# Antibody Fv variants against antibiotic biosynthesis monooxygenase

The target was antibiotic biosynthesis monooxygenase from the Terrabacteria group.

Target sequence: MEKFGLIGRLIAVPGKRDELAALLLDAAAAAESFDGCELYAVHVADDDPDGVWVTEVWRDAAAHQASLQLESTKAMIARGRALIAGFGESRKLRTLGGKGLS

Starting Fv, numbered sequentially along each chain: VH: EVQLVQSGAEVKKPGASVKVSCKASGYTFLDHAIHWVRQAPGQGLEWIGGIVPRNGSTKYRQKFQGRVTMTADTSTSTVYMELSSLRSEDTAVYYCARKSKLGSSTGSGLGLGVWGQGTLVTVSS VL: DVQVTQSPSSLSASVGDRVTITCRSSQDLEKTLGIILLSWYLHKPGKAPQLLIYEASKRASGVPDRFSGSGSGTDFTLTISSLQPEDFATYYCMQNKDELFTFGQGTKVEIK

All structures, and every gain, loss or retention of binding, were computed rather than measured.

## Round 1: light Lys31 to Ser

Light Lys31, which lay against target Phe87 and hydrogen-bonded to Ser90 and the Gly88 backbone, became Ser. Predicted binding improved greatly over the starting design, and this variant became the reference, the basis for further replacements. Serine kept only the Phe87 contact, suggesting that accommodating the long, charged lysine cost more than its hydrogen bonds returned.

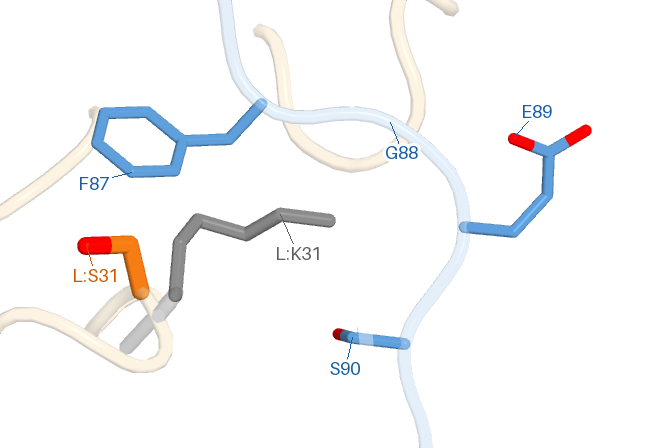
Light Lys31 (gray) to Ser (orange), with target Phe87, Gly88, Glu89 and Ser90 in blue. In every panel, a dashed line is a polar contact in that particular model; some don't hold up in repeat predictions, and the text doesn't count them.

## Round 2: light Thr32 to Leu

Light Thr32, whose backbone hydrogen-bonded to target His64, became Leu. Affinity was estimated to be close to that of the reference, which was retained. Leucine reached target Leu6, Gly8 and Ser90, but the His64 bond disappeared, as did the backbone bond between light Asp98 and target Phe87. Gains and losses may have cancelled.

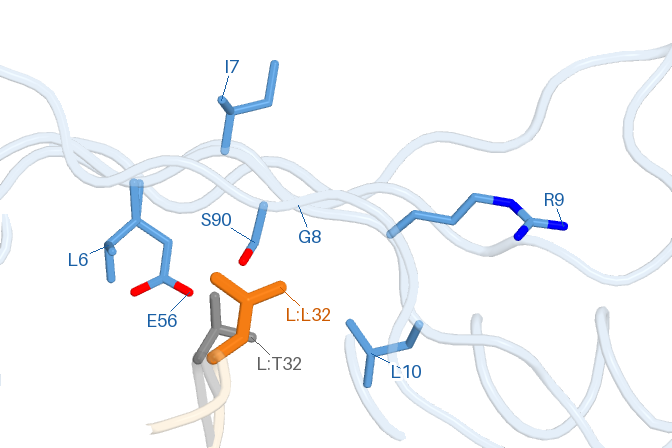
Light Thr32 to Leu, near target Leu6, Gly8 and Ser90.

## Round 3: light Asp98 to Leu

Leu replaced light Asp98, which shared a backbone hydrogen bond with target Phe87 and touched Gly88 and Glu89. The variant was predicted to associate less readily than the reference and was dropped. Leucine made the same contacts, so these did not explain the decline.

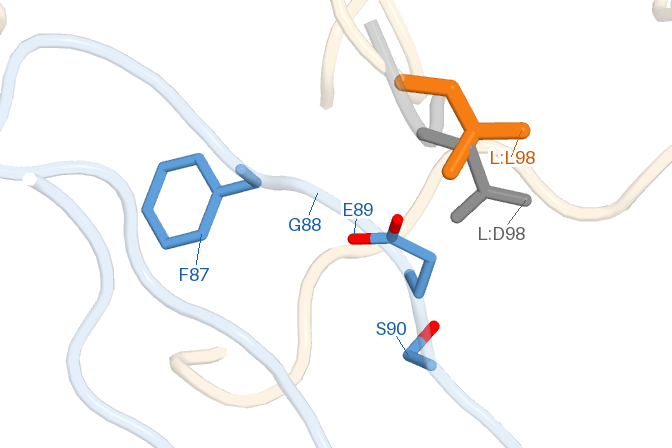
Light Asp98 to Leu, beside target Phe87 through Ser90.

## Round 4: heavy Lys101 to Tyr

Heavy Lys101, resting against target Val13, became Tyr. Computed affinity improved, making this the new reference. Tyrosine kept Val13 and added target Ala82 and Ala85. Its broad ring probably covered these small, nonpolar side chains better than a flexible, charged lysine could.

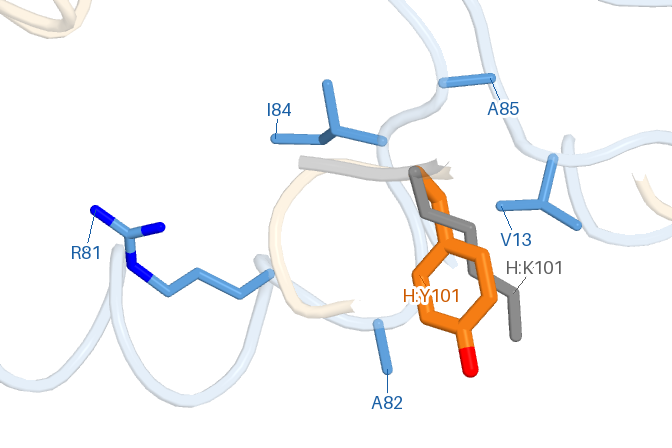
Heavy Lys101 to Tyr, with target Val13, Ala82 and Ala85.

## Round 5: heavy Leu102 to Gln

Gln replaced heavy Leu102, which packed against target Arg81 and Ile84 and hydrogen-bonded to both through its backbone. Modelled affinity went down, so leucine stayed. Glutamine still bonded to both residues but no longer packed against Ile84, and light Asp98 lost touch with target Glu89. A polar amide was probably a poor substitute for leucine's hydrophobic tip.

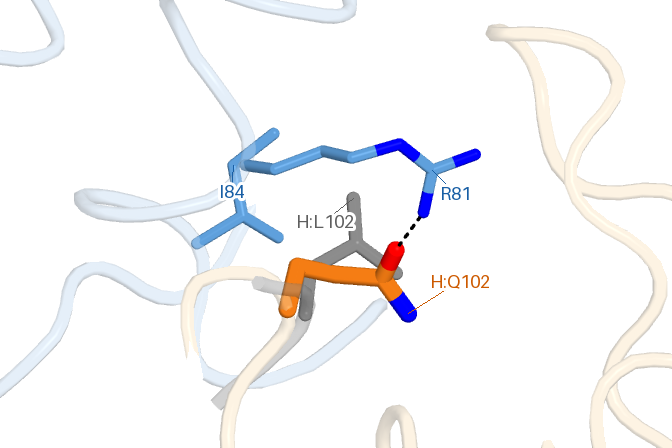
Heavy Leu102 to Gln, with target Arg81 and Ile84.

## Round 6: light Gly34 to Ala

Light Gly34, which only grazed target Leu68, became Ala. The predicted effect was to weaken binding, and glycine was kept. Alanine also just skimmed Leu68, while heavy Val52 and Arg54 gained contacts around target Pro14 and Gly15. These changes did not account for the result; the light-chain loop may need glycine's backbone freedom.

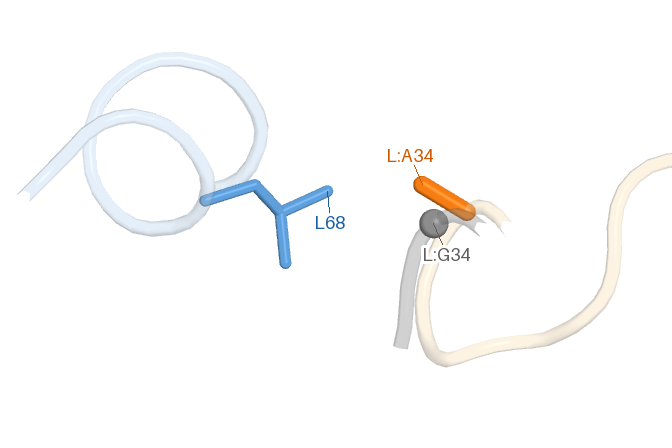
Light Gly34 to Ala, near target Leu68.

## Round 7: light Asp98 to Tyr

Tyr replaced light Asp98, which lay along target Gly88 and Glu89 and bonded to the Phe87 and Glu89 backbones. Predicted binding held steady, leaving the reference unchanged. Tyrosine gave up the Glu89 bond and shifted its packing to Glu89 and Ser90, while light Glu99 gained a backbone bond to target Phe87. Such compensation may be why tyrosine was tolerated where leucine was not.

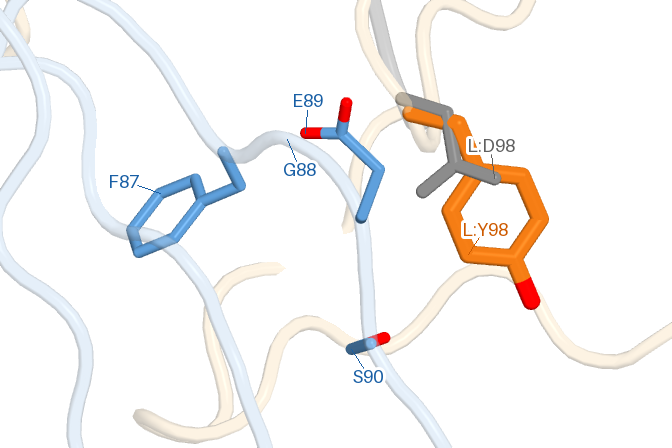
Light Asp98 to Tyr, beside target Phe87 through Ser90.

## Round 8: heavy Lys99 to Ile

Heavy Lys99, hydrogen-bonded to the backbone of target Ala85, became Ile. Affinity was estimated to be lower than that of the reference, which stood. Isoleucine made no lasting target contact. Its side chain cannot donate a hydrogen bond, and a new salt bridge between light Glu99 and target Arg9 apparently did not compensate.

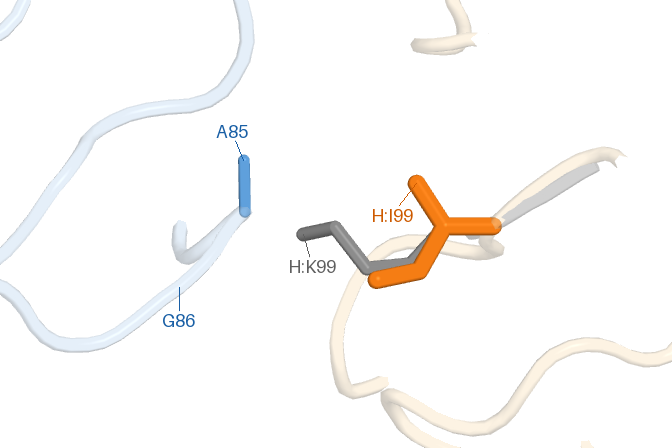
Heavy Lys99 to Ile, with target Ala85 and Gly86.

## Round 9: heavy Leu102 to Ile

Heavy Leu102, packed against and bonded to target Arg81 and Ile84, became Ile. The variant was expected to associate less readily than the reference and was set aside. Isoleucine touched target Arg81, Ile84 and Phe87 but lost the backbone bond to Arg81. Hydrophobicity alone seemed insufficient, perhaps because branching next to the backbone disturbed the fit.

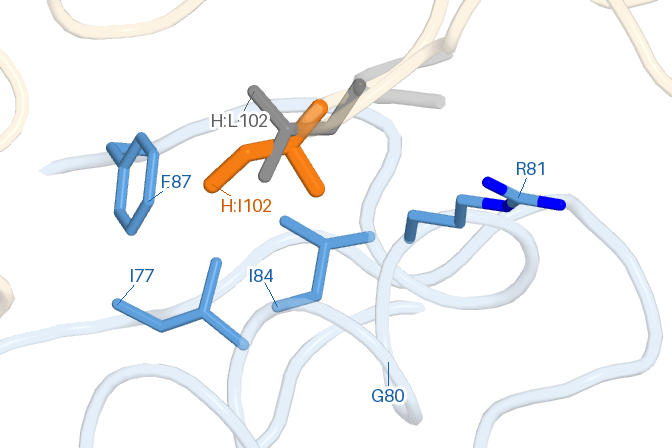
Heavy Leu102 to Ile, among target Ile77, Arg81, Ile84 and Phe87.

## Round 10: light Ile35 to Gln

Gln replaced light Ile35, which sat against target Phe87. Computed affinity worsened, and isoleucine remained. Glutamine still reached Phe87, but its polar end probably suited the aromatic ring less well. Added contacts from heavy Val52 and Arg54 to target Pro14 and Gly15 did not rescue it.

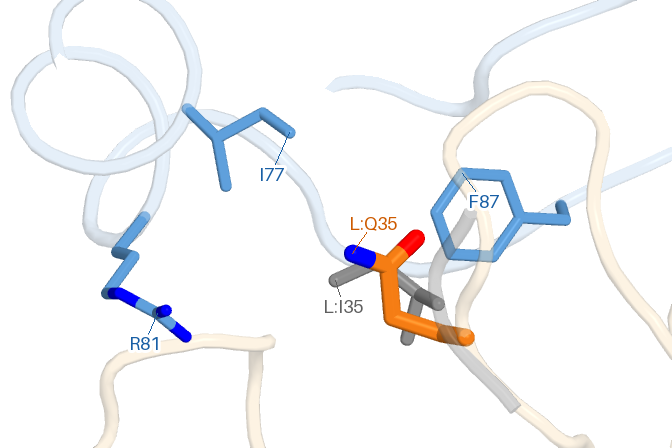
Light Ile35 to Gln, with target Ile77, Arg81 and Phe87.

## Round 11: heavy Lys99 to Leu

Heavy Lys99, the hydrogen-bond donor to target Ala85, became Leu. Modelled affinity went down, so lysine stayed. Leucine merely brushed Ala85 and light Asp98 lost its packing against target Glu89, although contacts grew around target Pro14 and Gly15. As with isoleucine, the missing hydrogen bond was the likely cause.

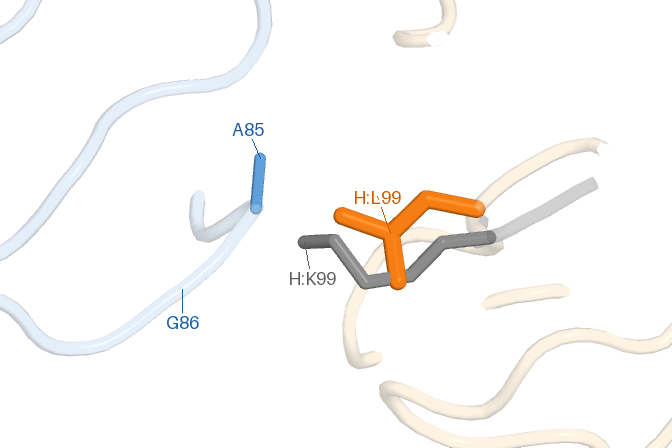
Heavy Lys99 to Leu, with target Ala85 and Gly86.

## Round 12: heavy Val52 to Leu

Heavy Val52, which scarcely reached target Pro14, became Leu. The predicted effect was to strengthen binding, and the variant became the reference. The longer side chain settled against Pro14, as did heavy Asp31, while light Asp98 and Glu99 gained bonds to the target backbone at Ser90 and Phe87, respectively. Together these probably outweighed the loss of heavy Asn55's bond to target Asp50 and heavy Tyr101's contact with target Ala82.

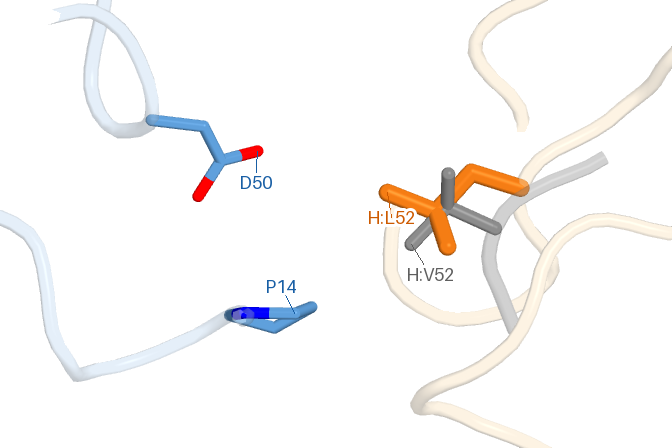
Heavy Val52 to Leu, with target Pro14 and Asp50.

## Round 13: light Ile35 to Trp

Light Ile35, in contact with target Phe87, became Trp. Predicted binding deteriorated sharply versus the reference, which was kept. Tryptophan touched target Arg81 as well as Phe87, but heavy Leu102 and Gly103 lost their backbone bonds to Arg81, and heavy Asp31 left target Pro14. The bulky ring may have crowded the neighbouring heavy-chain loop.

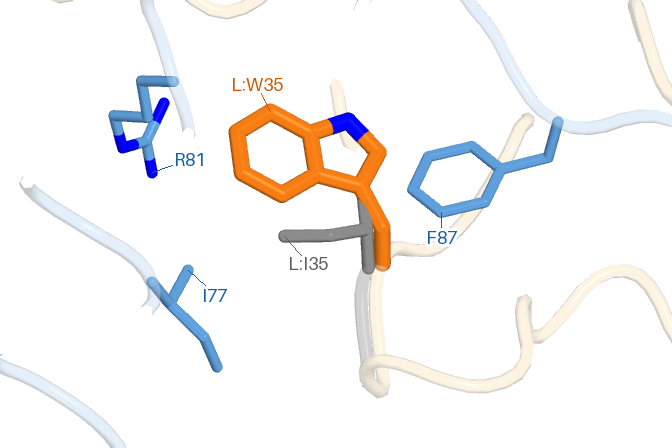
Light Ile35 to Trp, with target Ile77, Arg81 and Phe87.

## Round 14: heavy Leu102 to Gln

Gln again replaced heavy Leu102, which now packed against target Phe87 as well as Arg81 and Ile84. Affinity was estimated to be far lower than that of the reference, and the variant was discarded. Glutamine made only glancing contact with target Arg81 and Ala82. Its backbone bonds vanished, along with interactions made by heavy Gly103, heavy Asp31 and light Asp98, suggesting that leucine anchored the wider interface.

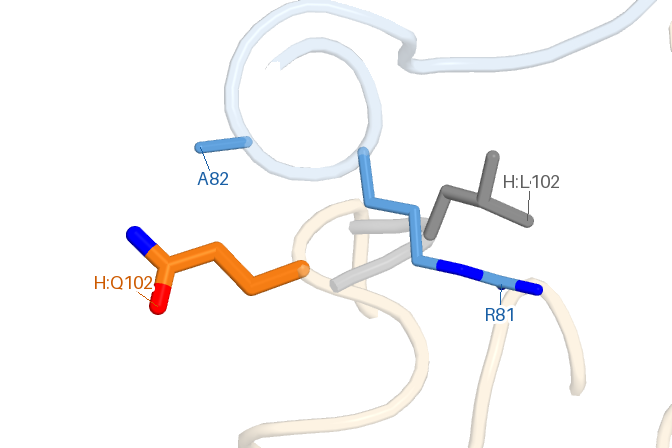
Heavy Leu102 to Gln near target Arg81 and Ala82, with the old binder superimposed on the new pose.

## Round 15: heavy Gly103 to Leu

Heavy Gly103, which shared a backbone hydrogen bond with target Arg81, became Leu. The variant was predicted to associate about as readily as the reference and was not adopted. Leucine kept the bond and packed against target Arg81 and Ala82. That gain was possibly offset by heavy Leu52, heavy Leu110 and light Asp98 parting from target Pro14, Ala85 and Gly88, respectively.

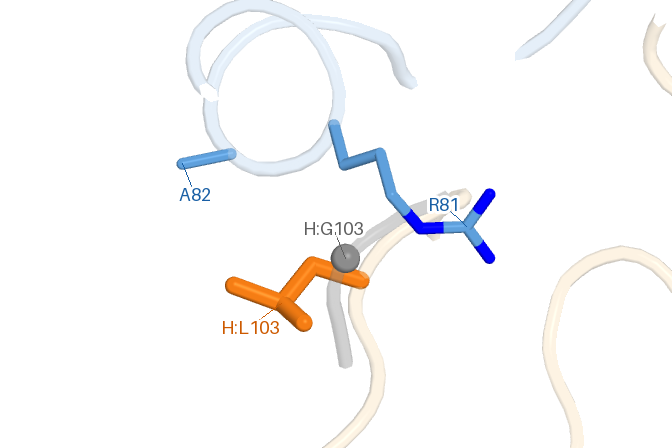
Heavy Gly103 to Leu, with target Arg81 and Ala82.

## The final design and what the predictions favored

The best design was the round 12 variant, combining light Ser31, heavy Tyr101 and heavy Leu52. Its predicted binding was far better than that of the start, and its interface was modelled with confidence.

Final sequence: VH: EVQLVQSGAEVKKPGASVKVSCKASGYTFLDHAIHWVRQAPGQGLEWIGGILPRNGSTKYRQKFQGRVTMTADTSTSTVYMELSSLRSEDTAVYYCARKSYLGSSTGSGLGLGVWGQGTLVTVSS VL: DVQVTQSPSSLSASVGDRVTITCRSSQDLESTLGIILLSWYLHKPGKAPQLLIYEASKRASGVPDRFSGSGSGTDFTLTISSLQPEDFATYYCMQNKDELFTFGQGTKVEIK

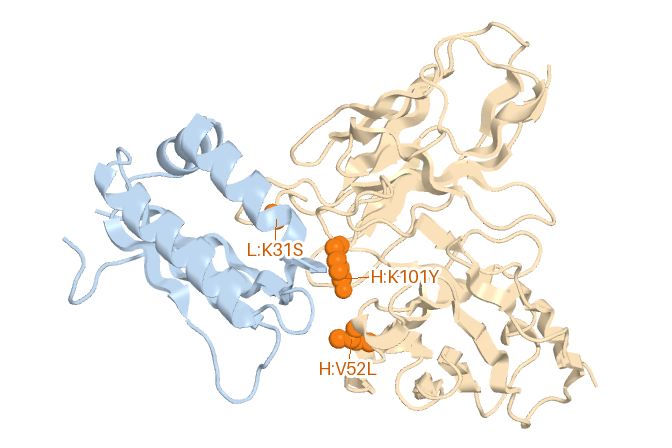
The final complex, with the target pale blue, the binder pale orange and side chains differing from the start as orange spheres.

The predictions favored an aliphatic surround for target Phe87, supplied by light Leu33, Ile35 and Leu37 and heavy Leu102 and Leu110, with a small serine at light position 31. On the heavy chain, they favored an aromatic ring at 101 over target Val13 and Ala85, leucine at 52 against target Pro14, and lysine at 99 bonding to the target Ala85 backbone. The backbones of heavy Leu102 and Gly103 held target Arg81. Salt bridges from light Asp28 and Glu55 to target Lys92 and Arg81, respectively, persisted but were not tested.

The predictions argued against glutamine or isoleucine at heavy 102, aliphatic residues at heavy 99, polar or very bulky residues at light 35, alanine at light 34 and leucine at light 98. Larger side chains at light 32 and heavy 103 brought no clear predicted benefit.